The target is an addiction module antidote protein of the HigA family, from the Terrabacteria group; the chain shown may be one domain of it. In toxin-antitoxin systems, such proteins neutralize a partner toxin.

Target sequence: MRVPTNRRPPHPGRILRKYFLDNLGIDQQQLANGIGVEYKRINSIVNERRDISEDTALRLAKYFGNTPGFWLNLQSVYNLYKAEQKVREELDKIRTFTVSSCTSEQIESDRITNIDKGDSSILANSPRDD

The binder's site combines helical residues, among them Arg14, Ile15, Lys18, Tyr19, Phe20, Asn23, Phe70, Asn73 and Val77, with loop residues including Thr5, Arg7, Pro9, Pro10, Gly65, Asn66 and Thr67. It therefore offers greasy and aromatic surface, positive charge and polar loop groups.

The binder is a 71-residue minibinder.

Starting design: PSPEELARELRRSLRAIAEDGSERAREEIARRLGVSEPNVEIFVSVIKNAGSDEFIDALANVVLQREAQQQ

Predicted starting complex, target first:
């Protein structure tokens, strides 16, 4: 999902506030008016109290000229990080399913996250729930 | 190359492209980030003026995800 790094991923509201609004000189009311939502939605997002939903991602993408995936990816990376912090010990107990063979000594392919499968599941699967 | 090496190269590439400022560089950012060319200036400006490891990491995530999907 996220780029490998030691850095804790930021809430997408921080990215929106610091690198879009502040950098471009757009205040929160101007953004809310521009994308047709209430001020409180923008304020909650930039104060990291509210997730960026698909609806908001579409509106932001139209406004800034990027893709909804940009915003949803940021949200998904943040959510996944938080979820991992909560369940780390339980995850360590889960054994990866394998198509067993006596020669499964090449377990690297089983342990490695499947970025190499050309898999877009990180984007397609992750943007939601718990 | 490893995912970590790809990420470092991508991060370096995005910064270099933003600093270049050429029309070819803008086209590359537009292609990689999936943004319309009239709006690419927003991203170039952000990278050049407020670029931080935090923001560059966020952009790299977008690029890697888009390139995996475009196959």
């Amino acid at each position: 999902m996220r780029v490998p790094t030691n850095r804790r991923p930021p809430h997408p509201g921080r990215i929106l506030r610091k690198y879009f609004l502040d950098n471009l000189g757009i205040d929160q009311q101007q953004l809310a008016n521009g994308i047709g939502v209430e001020y409180k939605r923008i304020n909650s997002i930039v104060n990291e109290r509210r997730d960026i939903s698909e609806d908001t991602a579409l509106r932001l993408a139209k406004y800034f000229g990027n893709t909804p995936g940009f915003w949803l990816n940021l949200q998904s990376v943040y959510n996944l990080y938080k979820a991992e912090q909560k369940v780390r010990e339980e995850l360590d107990k889960i054994r990866t399913f394998t198509v067993s063979s006596c020669t499964s000594e090449q377990i690297e392919s089983d342990r490695i996250t499947n970025i190499d499968k050309g898999d877009s599941s990180i984007l397609a699967n992750s943007p939601r729930d718990d | 190359p490893s995912p970590e090496e790809l990420a470092r190269e991508l991060r370096r590439s995005l910064r270099a492209i933003a600093e270049d400022g050429s029309e070819r560089a803008r086209e590359e950012i537009a292609r990689r980030l999936g943004v319309s060319e009239p709006n690419v200036e927003i991203f170039v400006s952000v990278i050049k003026n407020a670029g931080s490891d935090e923001f560059i990491d966020a952009l790299a995530n977008v690029v890697l995800q888009r390139e995996a999907q475009q196959q």

In its model, Phe43, Val46 and Phe55 cover target aromatics, while Asp53, Glu54 and Asp57 pair with target arginines. The structures are all modelled, and each verdict on binding is a prediction based on how the modelled interface was judged, not a measurement. Below, "the parent" is the best design so far, and each candidate is compared with it.

### Trial 1: position 52

The candidate carried alanine in place of Ser52, in helix 4. The replacement was predicted to be damaging, and the parent stayed the starting design. Ser52 had hydrogen-bonded to the target's Tyr19. Alanine has no polar side-chain group to do so, which probably contributed, though the candidate's own interface was not modelled with confidence.

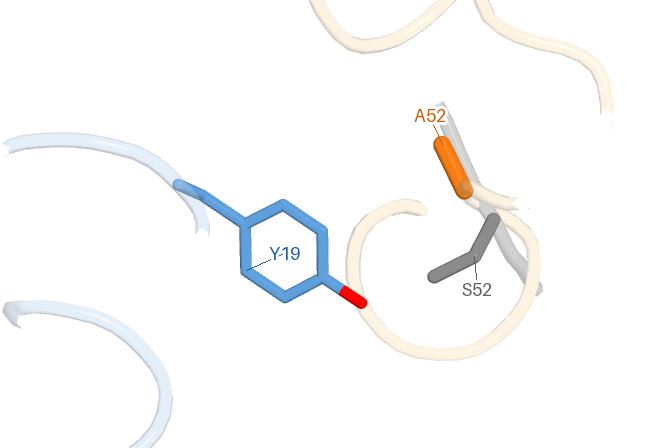
Alanine (orange) in place of Ser52 (gray), with the target's Tyr19 in blue. Here and below, any dashes link polar atoms that lie close in one sampled model; only those that persist from model to model count as bonds in the text.

### Trial 2: position 61

Glutamine replaced Asn61, in helix 4. This candidate was expected to enhance affinity and became the new parent. Asn61 had packed on the target's Val77; Gln61 made only slight contact with Pro4 and Val77, and Val46 and Ala50 each lost a contact elsewhere. The contacts do not explain the gain.

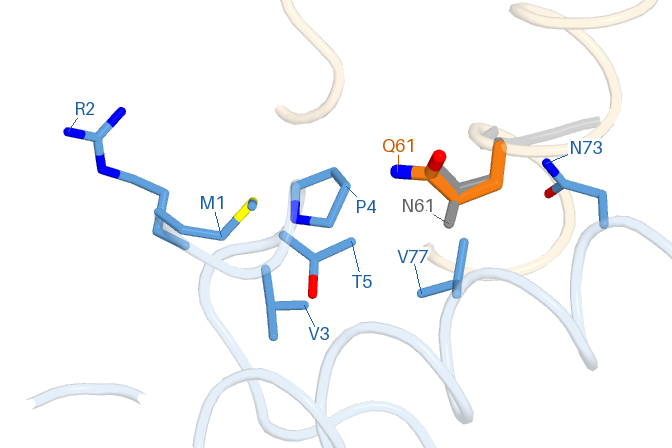
Glutamine in place of Asn61, near the target's Pro4 and Val77.

### Trial 3: positions 3, 38 and 65

Three replacements came together: leucine for Pro3 in helix 1, isoleucine for Pro38 in helix 3, and tyrosine for Gln65 in helix 4. Together they were predicted to be advantageous, and the candidate became the parent. Pro3 had only grazed Pro4 of the target, whereas Leu3 packed on Thr5 and Arg7. Pro38 had lacked a lasting contact; Ile38 packed on Gly65. Tyr65 exchanged Asn73 for Ser76 and Val77. Larger nonpolar surface may have helped, but the binder also shifted, and no single replacement can be credited.

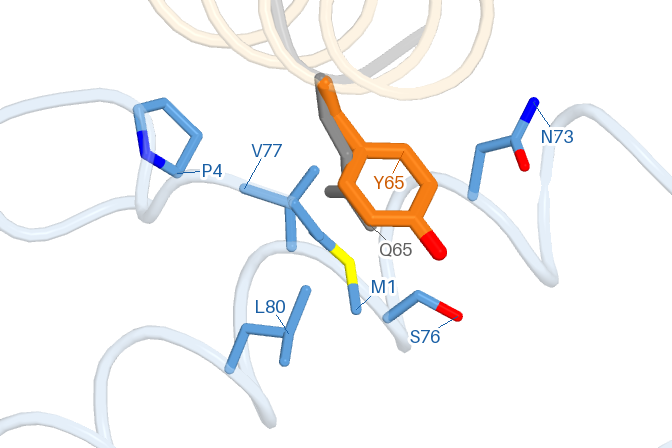
Tyrosine in place of Gln65, beside the target's Ser76 and Val77.

### Trial 4: positions 39, 46 and 57

This candidate combined serine for Asn39 and tyrosine for Val46, both in helix 3, with glutamine for Asp57 in helix 4. It was much less likely to bind, by the model, and the parent was kept. Ser39 still packed on Asn66, but its side chain now hydrogen-bonded to the backbone of Gly65 instead of to Asn66. Tyr46 touched Tyr19 more weakly than Val46 had. Gln57, being uncharged, could not keep Asp57's salt bridge with Arg7. That lost charge pairing is one plausible cause among three changes.

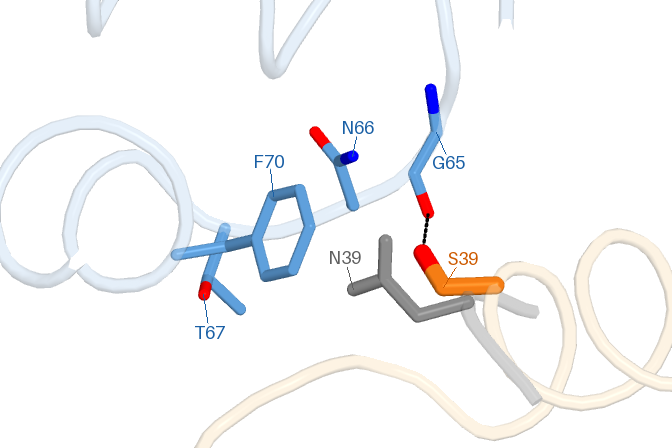
Serine in place of Asn39, facing the target's Gly65 and Asn66.

### Trial 5: positions 3, 36 and 58

Isoleucine replaced Leu3 in helix 1, valine replaced Ser36 in a loop, and valine replaced Ala58 in helix 4. The set was predicted to destabilize the complex strongly, so the parent stood. Ile3 kept Thr5 but lost Arg7. Val36 packed on Gly65, where Ser36 had made light contact with Gly65, Asn66 and Thr67, and Val58 added Ile15 to the Pro10 contact. Gln61 lost its packing on Pro9. More packing at two positions did not bring a better prediction, and the contacts do not show which replacement did the harm.

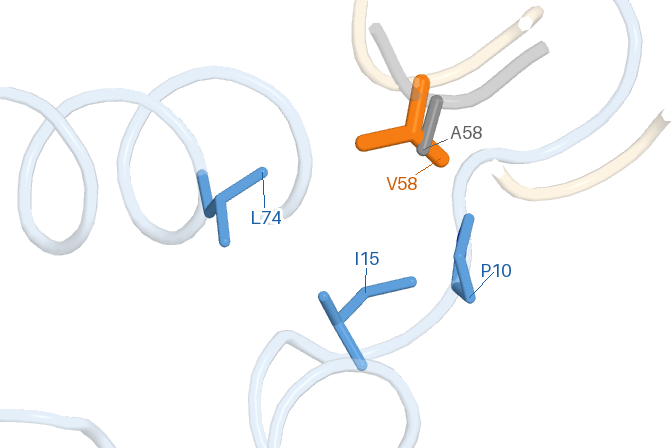
Valine in place of Ala58, against the target's Pro10 and Ile15.

### Trial 6: positions 43, 61 and 64

Here glycine replaced Phe43 in helix 3, while tryptophan replaced Gln61 and glutamine replaced Leu64, both in helix 4. A large loss was predicted, and the parent did not change. Phe43 had packed on the target's Phe70, and glycine has no side chain with which to do that. Trp61 kept Pro9 and added Val77; Gln64 lost Leu64's slight touch on Thr5. The binder also shifted, and Asn39 lost its contacts with Asn66. The missing aromatic ring is a likely contributor, not an isolated cause.

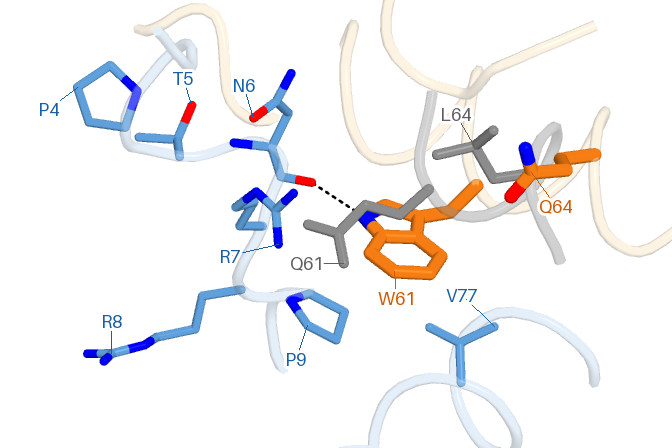
Tryptophan in place of Gln61 and glutamine in place of Leu64, near the target's Pro9 and Val77.

### Trial 7: position 64

Glutamine replaced Leu64 alone. The candidate was expected to reduce affinity, and the parent was retained. Leu64 had only brushed Thr5, while Gln64 packed on Pro4, so the listed contacts do not account for the loss. Perhaps a polar side chain is less suited than leucine to this spot.

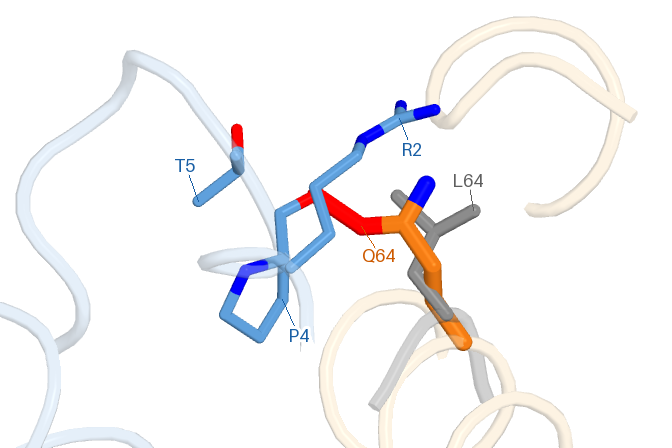
Glutamine in place of Leu64, by the target's Pro4 and Thr5.

### Trial 8: position 46

Alanine replaced Val46, in helix 3. Though small, the change was predicted to be severely damaging, and the parent remained. Both side chains packed on Tyr19, but alanine is smaller and presumably covers less of the ring. Glu54 also lost its packing on Tyr19, while Ala58 gained Ile15.

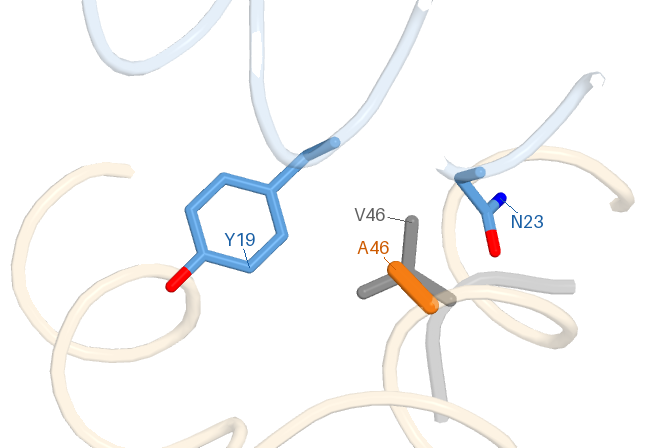
Alanine in place of Val46, against the target's Tyr19.

### Trial 9: positions 34, 43 and 68

Proline replaced Gly34 in a loop, serine replaced Phe43 in helix 3, and leucine replaced Ala68 in helix 4. The candidate was far less likely to bind, by the model, and was not carried forward. Phe43's packing on Phe70 vanished, as small, polar serine reached nothing. Pro34 lost Gly34's light touch on Thr67, and Leu68 gained only a slight one on Arg2. Losing the aromatic ring again looks costly, although the three changes were not separated.

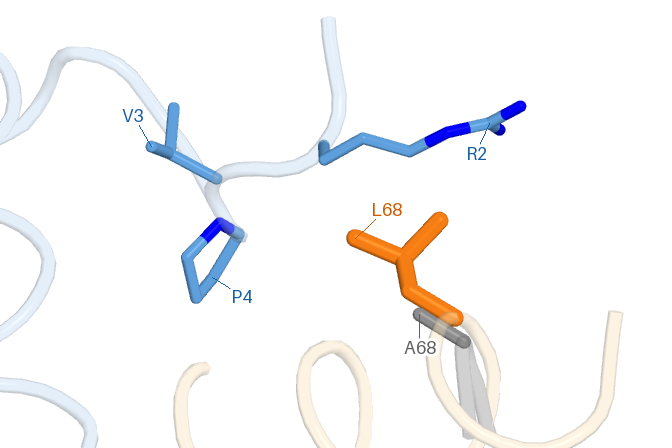
Leucine in place of Ala68, near the target's Arg2.

### Trial 10: positions 39, 49 and 51

Aspartate replaced Asn39 in helix 3, and two loop replacements joined it: arginine for Asn49 and aspartate for Gly51. Together they were predicted to stabilize the complex, and the candidate became the parent. Asn39 had bonded to and packed on Asn66; Asp39 did both with Asn66 and Thr67, its side chain also hydrogen-bonding to Thr67's backbone. Arg49 kept the hydrogen bond to Asn23 and added packing. Asp51 packed on Lys18, and its backbone hydrogen-bonded to Tyr19. Negative charge near Lys18 is a reasonable part of the explanation, but credit is shared.

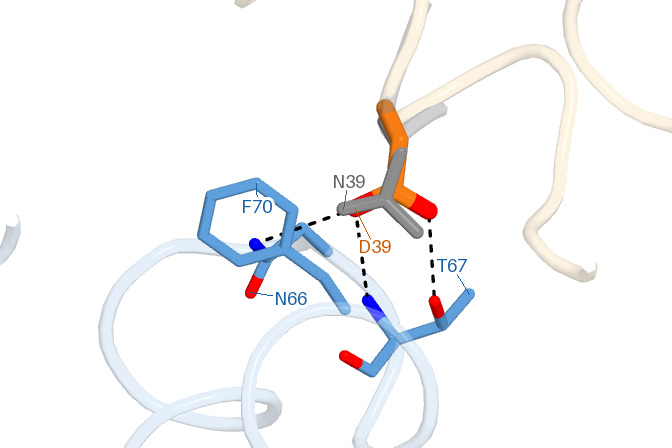
Aspartate in place of Asn39, facing the target's Asn66 and Thr67.

### Trial 11: positions 3, 38 and 39

This candidate had proline for Leu3, proline for Ile38 and asparagine for Asp39. It was predicted to be strongly damaging, leaving the parent in place. Pro3 lost the packing on Arg7 and only grazed Asn6. Pro38 lost Ile38's light contacts with Gly65 and Asn66. Asn39 turned to Gly65, giving up Asp39's bonds to Asn66 and Thr67. The binder shifted as well, and the loss of that polar network may explain part of the result.

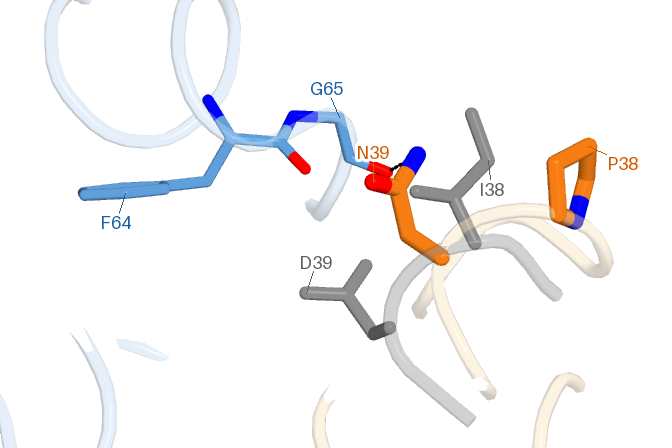
Asparagine in place of Asp39 and proline in place of Ile38, near the target's Gly65.

### Trial 12: position 59

Isoleucine replaced Leu59, in helix 4. The model expected it to reduce affinity greatly, so the parent was unchanged. Leu59 had scarcely met Phe70, whereas Ile59 packed on it. The contacts point the other way from the outcome and leave it unexplained.

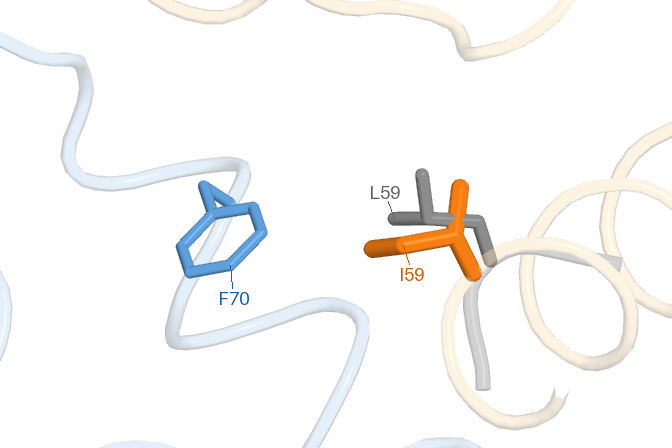
Isoleucine in place of Leu59, beside the target's Phe70.

### Trial 13: position 33

Phenylalanine replaced Leu33, in helix 2. A loss was predicted, and the parent held. Leu33's backbone had hydrogen-bonded to Asn73; Phe33 made no lasting contact. Asp39 also lost its contacts with Thr67, though Gly34, Ser36 and Ser45 gained hydrogen bonds. The bulkier ring may have disturbed its surroundings.

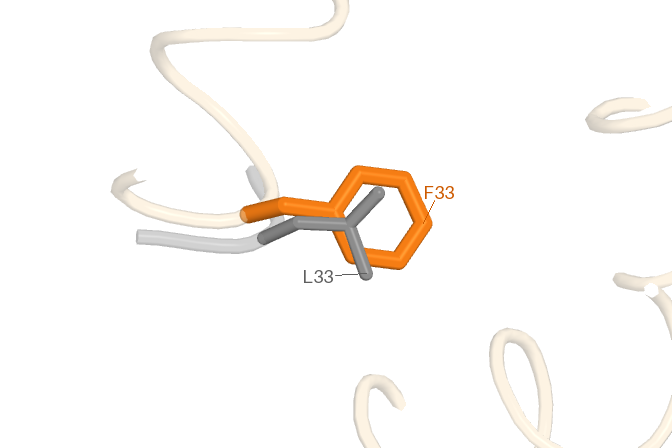
Phenylalanine in place of Leu33, with no target residue close enough to be drawn.

### Trial 14: position 57

Glutamate replaced Asp57, in helix 4. The replacement was predicted to be tolerated, with almost no change, and the parent was kept. Both residues formed a salt bridge with Arg7, so retaining the negative charge probably mattered more than the extra length.

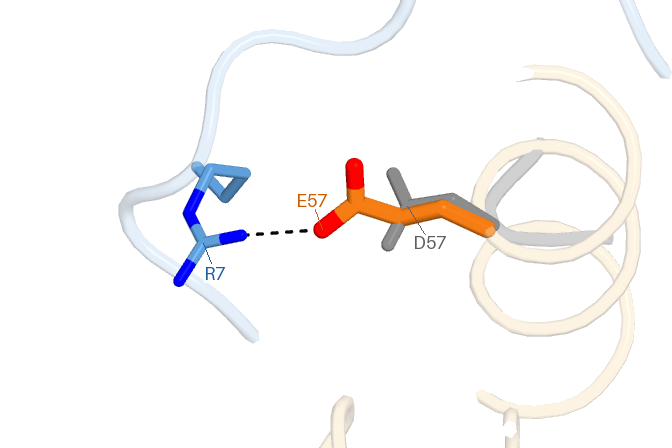
Glutamate in place of Asp57, facing the target's Arg7.

### Trial 15: position 66

Leucine replaced Arg66, in helix 4. This candidate was more likely to bind, by the model, and became the parent. Both side chains barely met Asn73. Elsewhere, Asp51 gained a salt bridge with Lys18 and Glu54 a hydrogen bond to Tyr19, while Leu33, Asp39 and Ile42 each lost a contact. These mixed changes give no clear reason for the gain.

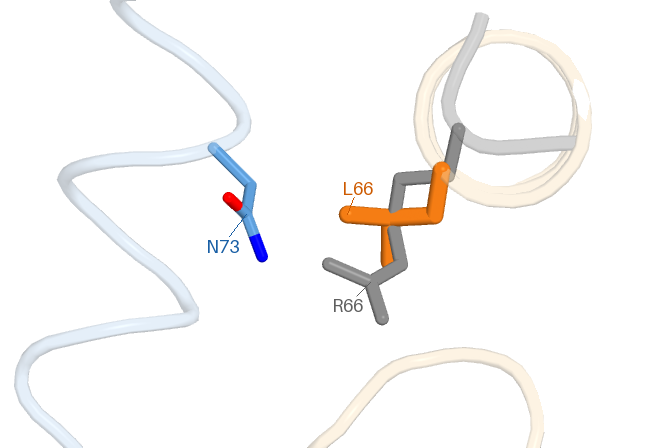
Leucine in place of Arg66, near the target's Asn73.

### Trial 16: position 36

Alanine replaced Ser36, in a loop. It was predicted to be damaging, and the parent stayed. Ser36 had lightly touched Asn66 and Thr67; Ala36 kept only Thr67. Asp39 lost its hydrogen bonds to Thr67, and Phe55 its packing on Phe70. Removing a polar group beside this polar loop may have contributed.

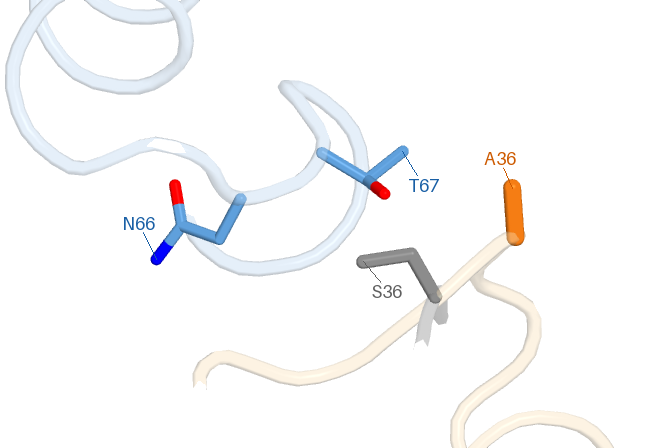
Alanine in place of Ser36, by the target's Asn66 and Thr67.

### Trial 17: positions 3, 45 and 68

Valine replaced Leu3, leucine replaced Ser45 in helix 3, and glycine replaced Ala68. The combination was predicted to be tolerated, with no real change, and the parent was not replaced. Val3 kept Arg7 and added Thr5. Leu45 lost a faint contact with Asn23, and Gly68 gave up Ala68's packing on the target's Val3 for a slight touch on Met1. Similar nonpolar character at position 3 may have helped it hold, but effects could also have offset one another.

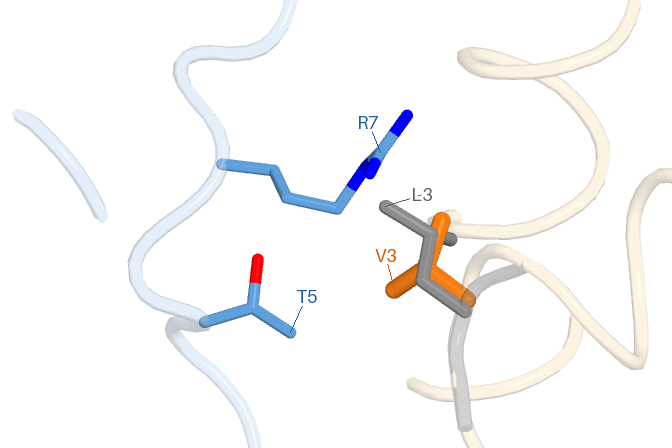
Valine in place of Leu3, near the target's Thr5 and Arg7.

### Trial 18: positions 4, 45 and 57

Aspartate replaced Glu4 in helix 1, glutamine replaced Ser45, and glutamate replaced Asp57. The set was expected to enhance affinity, and the candidate became the parent. Asp4 and Glu57 both preserved salt bridges with Arg7, as their charge allows. Gln45 lost Ser45's faint contact with Asn23. Gln61's side chain gained a hydrogen bond to Arg7's backbone, while Glu54 lost one to Tyr19. Glutamate at 57 had made little difference alone in an earlier parent, so the source of this gain is unresolved.

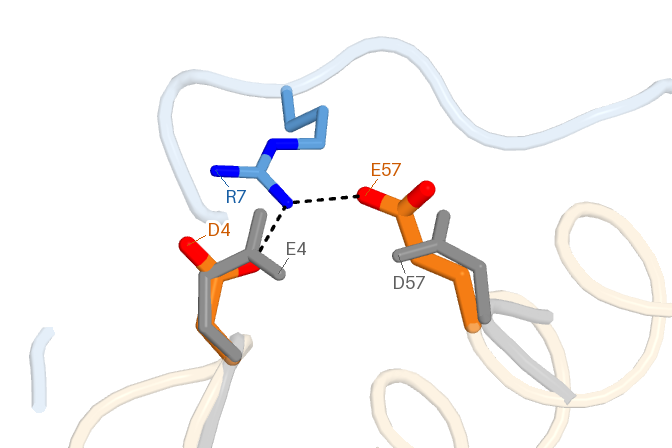
Aspartate in place of Glu4 and glutamate in place of Asp57, around the target's Arg7.

### Trial 19: positions 3, 57 and 65

Asparagine replaced Leu3, phenylalanine replaced Glu57, and phenylalanine replaced Tyr65. The candidate was predicted to be damaging, and the parent stood. Asn3 only skimmed Thr5 and Arg7. Phe57, having no charge, lost the salt bridge with Arg7. Phe65 kept Ser76, Val77 and Leu80 but lost the target's Val3. The broken charge pair is a plausible contributor, though the trial did not isolate it.

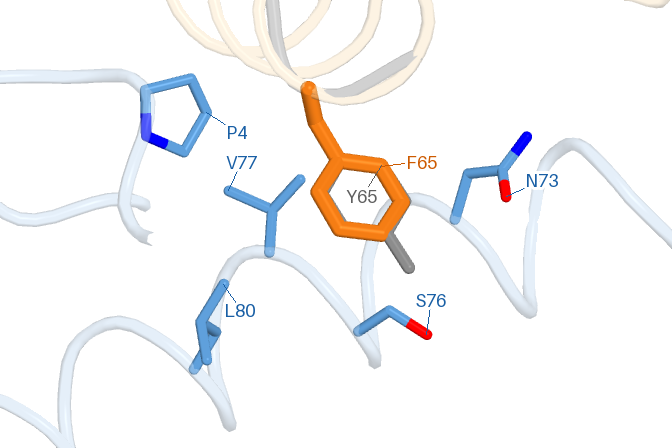
Phenylalanine in place of Tyr65, beside the target's Ser76, Val77 and Leu80.

### The final design and what the target wants

The best design overall was the candidate from trial 18, with a large predicted gain over the start.

Final design: PSLDELARELRRSLRAIAEDGSERAREEIARRLGVSEIDVEIFVQVIKRADSDEFIEALAQVVLYLEAQQQ

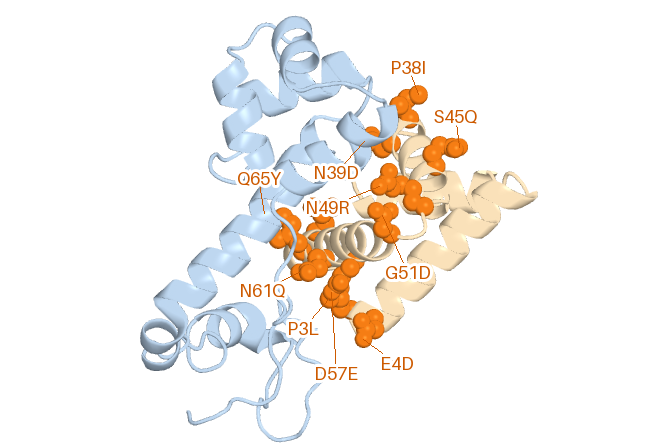
The whole final complex, with the target pale blue, the binder pale orange and the side chains that differ from the start as orange spheres.

The predictions favor a binder that meets three kinds of surface. Around Tyr19, Phe20 and Phe70, they favor nonpolar side chains of the right size. Valine at 46 outperformed alanine alone, and tyrosine there appeared in a losing set. Phenylalanine at 43 packs on Phe70, and both sets that removed it fared far worse. Leucine is favored at 59 and 64, though contacts do not explain why.

Near Arg7, Arg14 and Lys18, they favor negative charge. Position 57 accepted aspartate or glutamate, while uncharged replacements came only in losing sets. Asp4, Asp51 and Glu54 also form salt bridges in the final model.

At the Asn66 and Thr67 loop, aspartate at 39 and serine at 36 are favored, with the evidence for 39 coming from combinations. Ser52 is also worth keeping.

At the edges, leucine at 3 and tyrosine at 65 belong to the best design, but their separate effects are unknown; valine at 3 was tolerated within a set. What the predictions advise against is trimming Val46, stripping Phe43 of its ring, or neutralizing position 57. They also caution against judging a replacement by added contacts alone, since isoleucine at 59 gained packing and still fared far worse.